# Nanobody substitutions against Esterase FUS5

The target is Esterase FUS5 from Apioideae.

Target sequence: MKKSKVLCLHGGTSSAAHFKEQLQIWPSNVLEEMDLVFLDGPFLIDNIKVPTFRWYDTQDATKLDSTFNQSIAYIEETMAKLGPFDGVLGFSQGACIAAALPGMQAQH

Starting nanobody (both chains are numbered sequentially): QVQLQESGGGLVQPGGSLRLSCAASGDIDSILLVGWYRQSPGKQRELVATIFSSGKIFHVYSVKGRFTISRENAKNAWYLQMNSLKPEDTGVYYCHALLLLSPRSWGQGTQVTVSS

Here is the predicted structure of the unmutated complex.
Amino acid sequence: MKKSKVLCLHGGTSSAAHFKEQLQIWPSNVLEEMDLVFLDGPFLIDNIKVPTFRWYDTQDATKLDSTFNQSIAYIEETMAKLGPFDGVLGFSQGACIAAALPGMQAQH
Amino acid sequence: QVQLQESGGGLVQPGGSLRLSCAASGDIDSILLVGWYRQSPGKQRELVATIFSSGKIFHVYSVKGRFTISRENAKNAWYLQMNSLKPEDTGVYYCHALLLLSPRSWGQGTQVTVSS
Repeated sequence: MKKSKVLCLHGGTSSAAHFKEQLQIWPSNVLEEMDLVFLDGPFLIDNIKVPTFRWYDTQDATKLDSTFNQSIAYIEETMAKLGPFDGVLGFSQGACIAAALPGMQAQH
Repeated sequence: QVQLQESGGGLVQPGGSLRLSCAASGDIDSILLVGWYRQSPGKQRELVATIFSSGKIFHVYSVKGRFTISRENAKNAWYLQMNSLKPEDTGVYYCHALLLLSPRSWGQGTQVTVSS
């Protein structure tokens, strides 16, 4: 039985671990059909006791494009090394990144 | 795991140059990217430049044209060449490795001071 392999991208100021906890509220029959891979964003947020990350900087507009584009590159290279993936599932900030990935529509 | 050690920091006059080095040991093949961060007094660490294992490179706007990140595979080393240094570049510079499916690694930092 072949499961769908899906890359999961957390929201802003969050983590792979937190997103995995969030998805546990989904029905088990949906989760059982998926092979979920959770990825932490590349940008660690300092001074928070629990490891916390983001995909792009919304507080400093001068850094938005560079952080966004670096996250795209990071995800694309991760998917190339761990792939193939059938899809990408994003929440909030992670959803914005998922919508911008080149070739995301071709993964069906 | 990967261990990182920076070197090459120091005191330099405005307009001068420094080359920072980051030597890596351990599971080098798991490194997806290496980044240089800097931390000015009272501020959070901020990204300066990134190089991916693919060779793709990013620099932040404030250092573009002055700083160059590079890598030397034979020595498991990464470099940040810093030219035309300004007092605003003063801070502790950290090497950071982002690993595939493993915890990220930081070096101990190297101080760069740009002052007359």

All structures here are modeled, so every effect on binding is a prediction rather than a measurement.

## 1. F58R

In the nanobody's CDR2, F58 lies against the target's helical residues N69, Q70 and A73. Arginine here makes the candidate much less likely to bind, by the model. No reliable pose emerges. A flexible, charged side chain is probably a poor replacement for a flat ring on this uncharged patch.

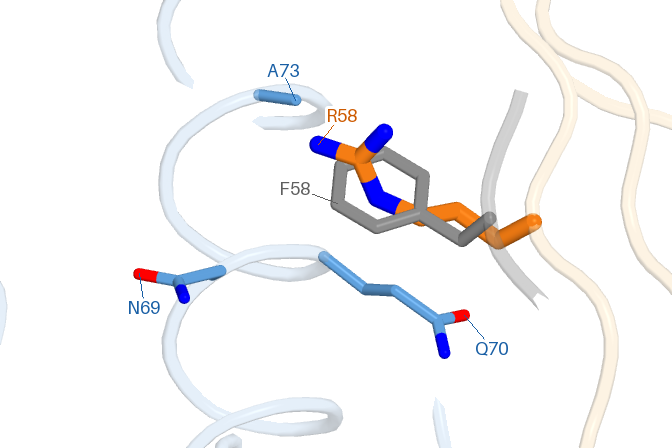
F58R beside target N69, Q70 and A73, with the old side chain in gray, the new one in orange and target residues in blue. Dashes in these pictures mark polar contacts in a single prediction; the discussion ignores those that don't recur across predictions.

## 2. L32V

L32 in CDR1 touches target Y74, E77 and K81. Shortening it to valine is predicted to stabilize the complex, and this candidate becomes the reference. V32 contacts only Y74, which the neighboring nanobody residue L33 now reaches too. The smaller side chain may let the loop settle around that ring.

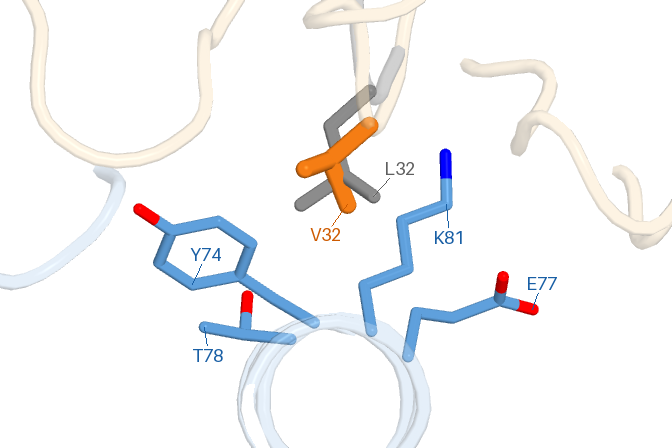
L32V with target Y74, E77, T78 and K81.

## 3. I31Y and L100V

I31 in CDR1 grazes target K81, while L100 in CDR3 rests on T78, K81 and L82. The candidate is about as likely to bind as the reference, by the model, and is not kept. Y31 still only brushes K81, and V100 loses T78. Nanobody V32 picks up K81 while S53 loses its hydrogen bond to it, so gains and losses may cancel.

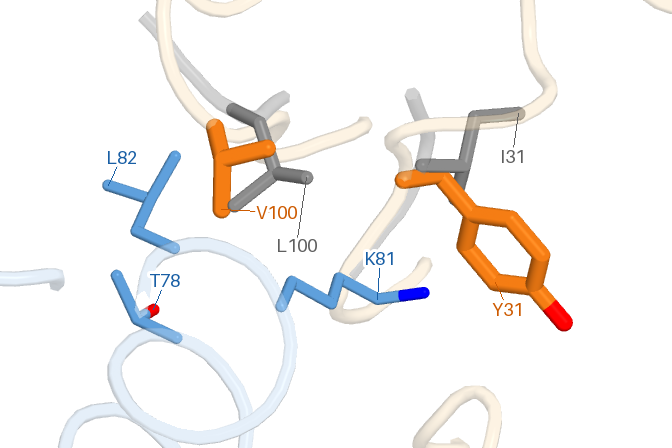
I31Y and L100V with target T78, K81 and L82.

## 4. F58R

This substitution is now made with V32 present, where F58 still covers target N69, Q70 and A73. The prediction is a strongly destabilized complex. Again the model cannot place the nanobody with confidence, suggesting that the CDR1 change does not make up for the missing ring.

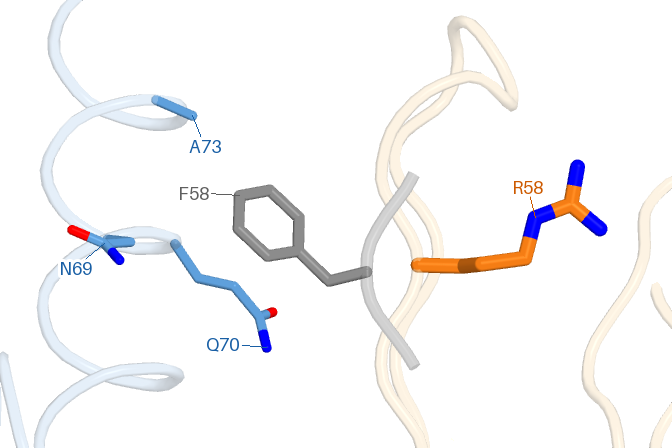
F58R near target N69, Q70 and A73.

## 5. V32L and L100Y

V32 touches target Y74, and L100 spans T78, K81 and L82. Together, the substitutions are predicted to destabilize the complex severely. L32 regains E77 and Y100 loses T78, while the nanobody also gives up L33's contact with Y74 and S53's hydrogen bond to K81. Two larger side chains may crowd this helix, though their effects cannot be separated.

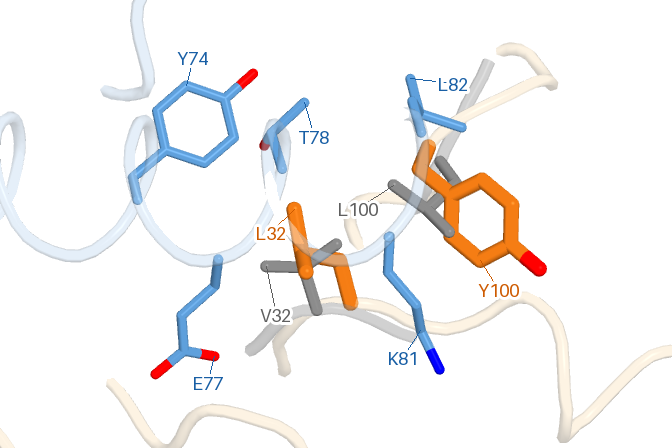
V32L and L100Y with target Y74, E77, T78, K81 and L82.

## 6. S102N

S102 in CDR3 has no lasting contact with the target. With asparagine, the candidate is more likely to bind, by the model, and takes over as the reference. N102 hydrogen-bonds to the backbone of target F38 and D40 and lies against L39 and D40, while nanobody L101 gains target V37. The longer amide, which can both donate and accept hydrogen bonds, apparently reaches backbone groups at the end of this strand that serine could not.

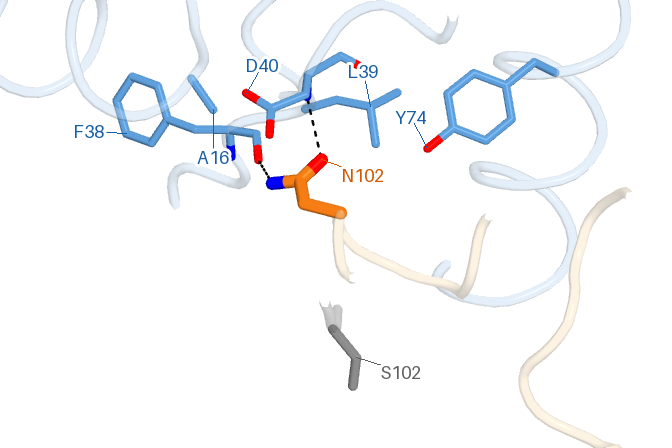
S102N, with the old binder overlaid on the new pose, near target A16, F38, L39, D40 and Y74.

## 7. L33Y

L33 in CDR1 leans on target Y74. By the model, tyrosine leaves the nanobody far less likely to bind. There is no trustworthy pose to inspect, but the larger, more rigid side chain may be hard to accommodate beside Y74.

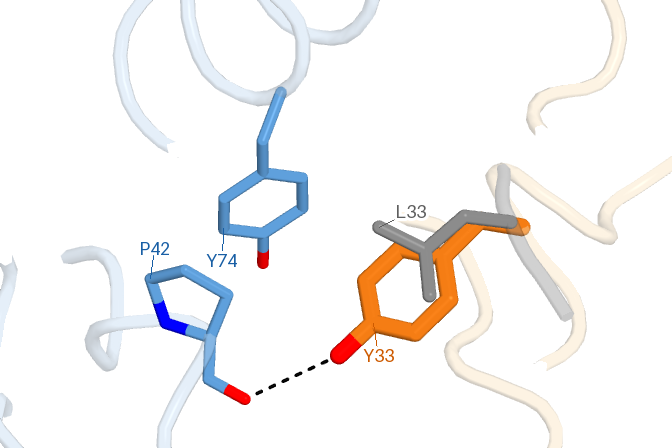
L33Y with target P42 and Y74.

## 8. S30D and P103R

Neither S30 in CDR1 nor P103 in CDR3 touches the target consistently. The pair is predicted to stabilize the complex, so both substitutions enter the reference. D30 and R103 make no steady contacts either. Elsewhere, nanobody S53 gains a hydrogen bond to target E77, and L101 loses target V37 and L82. These contacts do not clearly explain the gain. Altered loop shape or charge could contribute, and neither substitution can be credited alone.

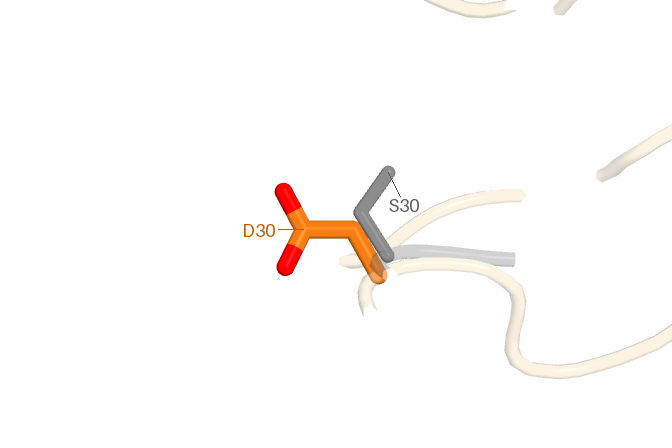
S30D, with no target residue close enough to be drawn.

## 9. V32L and F58Y

V32 contacts target Y74, and F58 now sits against N69 and Q70. Predicted stability is essentially unchanged, and the reference stays. L32 adds K81, Y58 keeps only Q70, and nanobody L101 recovers L82. However, nanobody I31 and S53 both lose hydrogen bonds to K81. Tyrosine preserves the ring at 58, which may be why it is tolerated in this pairing.

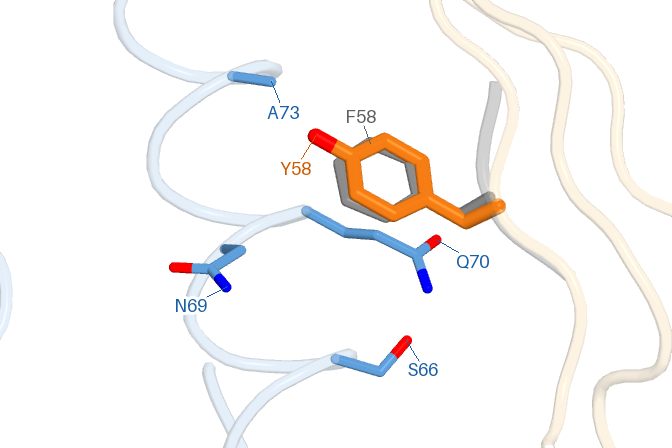
F58Y with target S66, N69, Q70 and A73.

## 10. K56Y and R104S

K56 in CDR2 forms a salt bridge with target E76. R104 in CDR3 hydrogen-bonds to the backbone of target G41 and P42 and lies against F53. Replacing both makes binding much less likely, by the model, and no dependable pose remains. Tyrosine lacks the charge for the salt bridge, and serine lacks arginine's reach. Either loss, or both, could be responsible.

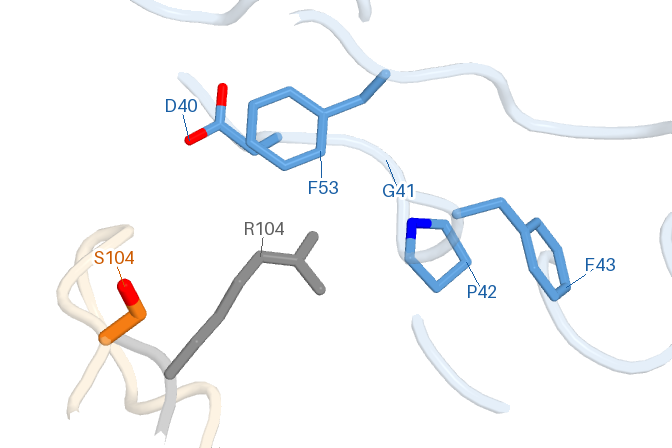
R104S with target D40, G41, P42, F43 and F53.

## 11. V32Y and L99F

V32 rests on target Y74, which L99 in CDR3 only skims. A large destabilization is predicted for this candidate. The model finds no convincing arrangement of the complex. Two added rings may overfill the space around Y74, although neither is tested alone.

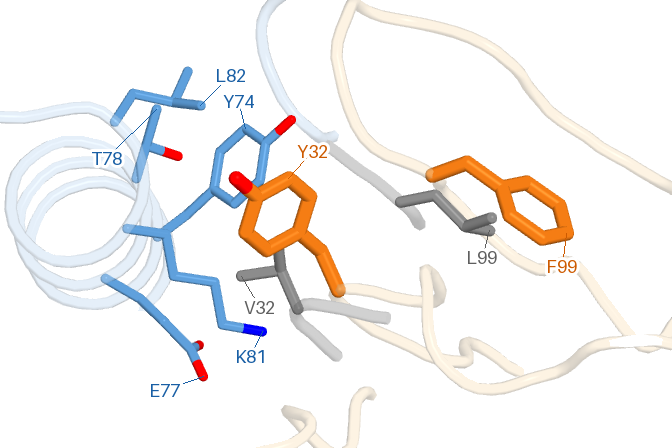
V32Y and L99F with target Y74, E77, T78, K81 and L82.

## 12. F58R

In the reference carrying D30, V32, N102 and R103, F58 touches target N69 and Q70. Arginine is predicted to destabilize the complex sharply. This time there is a pose: R58 retains Q70 but loses N69, and nanobody S53 loses its hydrogen bond to K81. That fits the idea that arginine covers this helix less well than a ring.

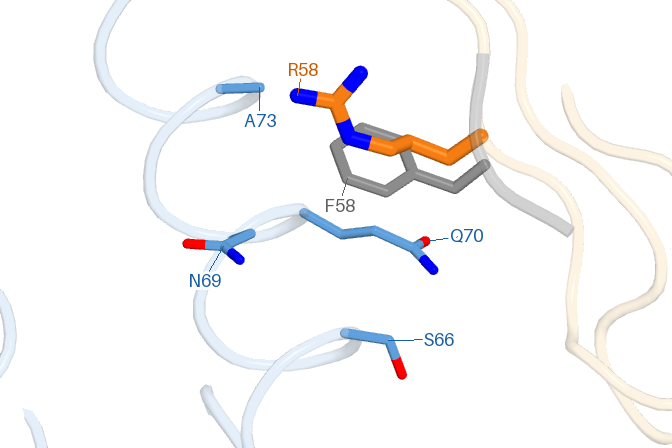
F58R with target S66, N69, Q70 and A73.

## 13. L33Y

L33 still contacts target Y74, now with D30 and R103 in the nanobody. The tyrosine candidate is less likely to bind, by the model. Y33 keeps Y74, touches target P42 and hydrogen-bonds to its backbone. Nanobody V32 gains E77, but F52 loses Q70. The extra bulk may disturb CDR2 packing by more than the new contacts repay.

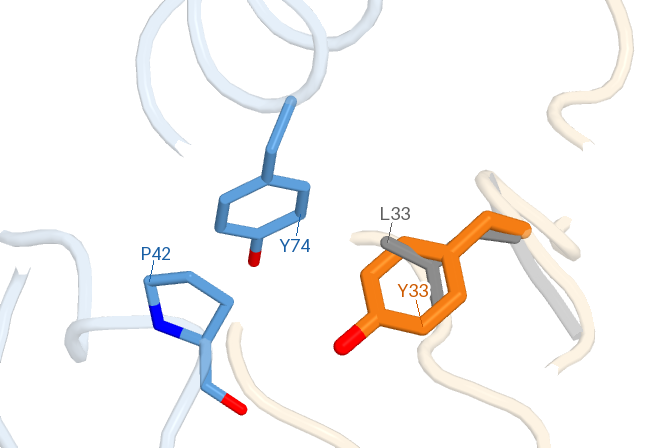
L33Y beside target P42 and Y74.

## 14. T50S and F58R

In CDR2, T50 hydrogen-bonds to target Q70, while F58 touches N69 and Q70. The model finds the candidate about as likely to bind as the reference, which is retained.

The pose shifts, and R58 has no stable target contact. S50 hydrogen-bonds to Q70 through both backbone and side chain. Nanobody L33 moves from Y74 to Q70, and framework Y37 touches target L44 and hydrogen-bonds to its backbone. Nanobody F52 loses Q70, and I31 loses its backbone hydrogen bond to K81. Since F58R alone fares badly on this reference, T50S appears to compensate, perhaps by allowing a pose that does not depend on the ring.

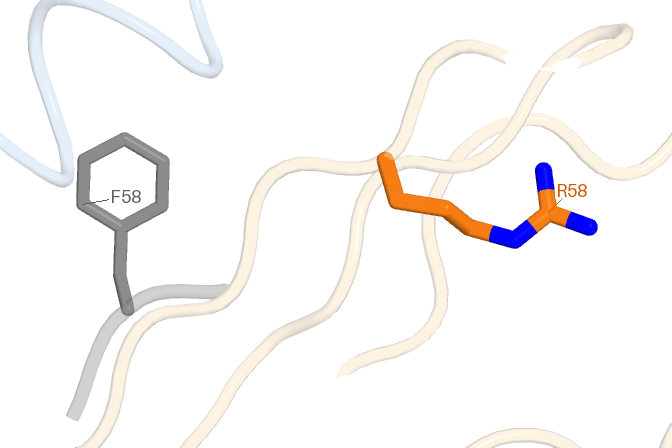
F58R, with the old binder overlaid on the new pose and no target residue near enough to be drawn.

## 15. V32I and F52H

V32 touches target Y74, and F52 in CDR2 spreads across Q70, A73, Y74 and E77. This combination is predicted to destabilize the complex greatly.

In a shifted pose, I32 keeps Y74, while H52 contacts only A73 and hydrogen-bonds to E77. Nanobody L33 trades Y74 for target F43 and Q70, and Y37 bonds to the backbone of target L44. The hydrogen bonds from nanobody I31 to K81 and S53 to E77 disappear. Smaller, more polar histidine plausibly covers the helix poorly, but I32 may contribute too.

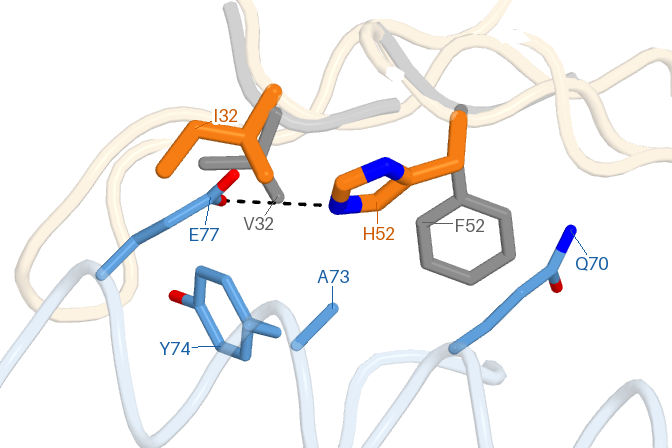
V32I and F52H, with the old binder overlaid on the new pose, near target Q70, A73, Y74 and E77.

## 16. L100P

L100 lies across target T78, K81 and L82. Proline lowers the likelihood of binding, by the model, and is not kept. P100 loses T78. Although nanobody V32 gains K81, I31 and S53 lose their hydrogen bonds to it, and R104 loses its bond to the backbone of target P42. Valine and tyrosine also miss T78, and proline's constrained backbone may additionally distort CDR3.

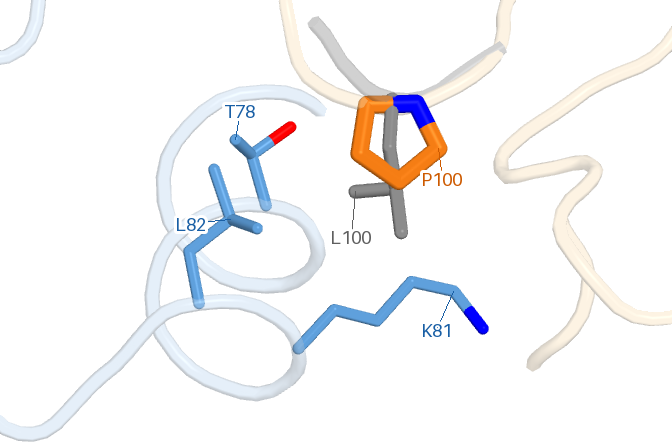
L100P with target T78, K81 and L82.

## The final design and what this target wants

The best design is candidate 8, carrying S30D, L32V, S102N and P103R. Its interface is modeled with confidence, and it is predicted to be far more likely to bind than the starting nanobody.

Final sequence: QVQLQESGGGLVQPGGSLRLSCAASGDIDDIVLVGWYRQSPGKQRELVATIFSSGKIFHVYSVKGRFTISRENAKNAWYLQMNSLKPEDTGVYYCHALLLLNRRSWGQGTQVTVSS

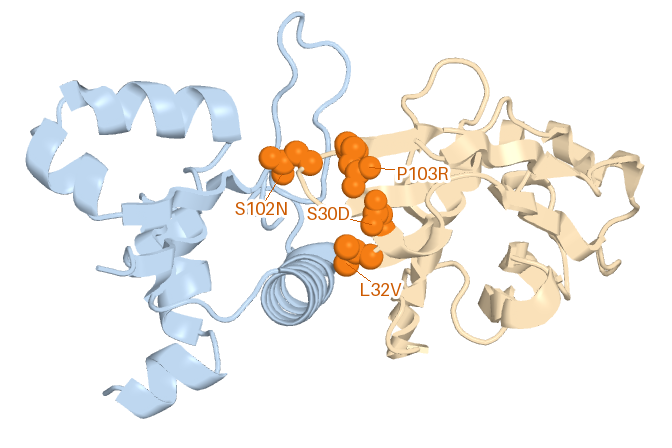
The whole final complex, with the target in pale blue, the binder in pale orange and side chains that differ from the start as orange spheres.

The predictions favor close-fitting hydrophobic side chains along the target helix from N69 to L82. On the nanobody, that means compact V32, with L33 and L98, around target Y74, rings at 52 and 58, and leucine at 100 to reach T78.

Polar contacts surround this packing. Nanobody T50 bonds to target Q70, S53 and S54 to E77, and I31 and S53 to K81. Nanobody K56 and R45 form salt bridges with target E76 and D46, respectively. In CDR3, N102 and R104 supply side chains long enough to bond to the target backbone between F38 and P42. Of these polar residues, only N102 is tested by a single substitution. D30 and R103 are favored as a pair, for reasons that remain unclear.

The predictions argue against tyrosine at 33, proline at 100 and arginine at 58 unless S50 accompanies it. They also disfavor the pairs V32L/L100Y, V32Y/L99F, V32I/F52H and K56Y/R104S. Near target Y74, the model seems to reward fit over extra bulk or extra contacts.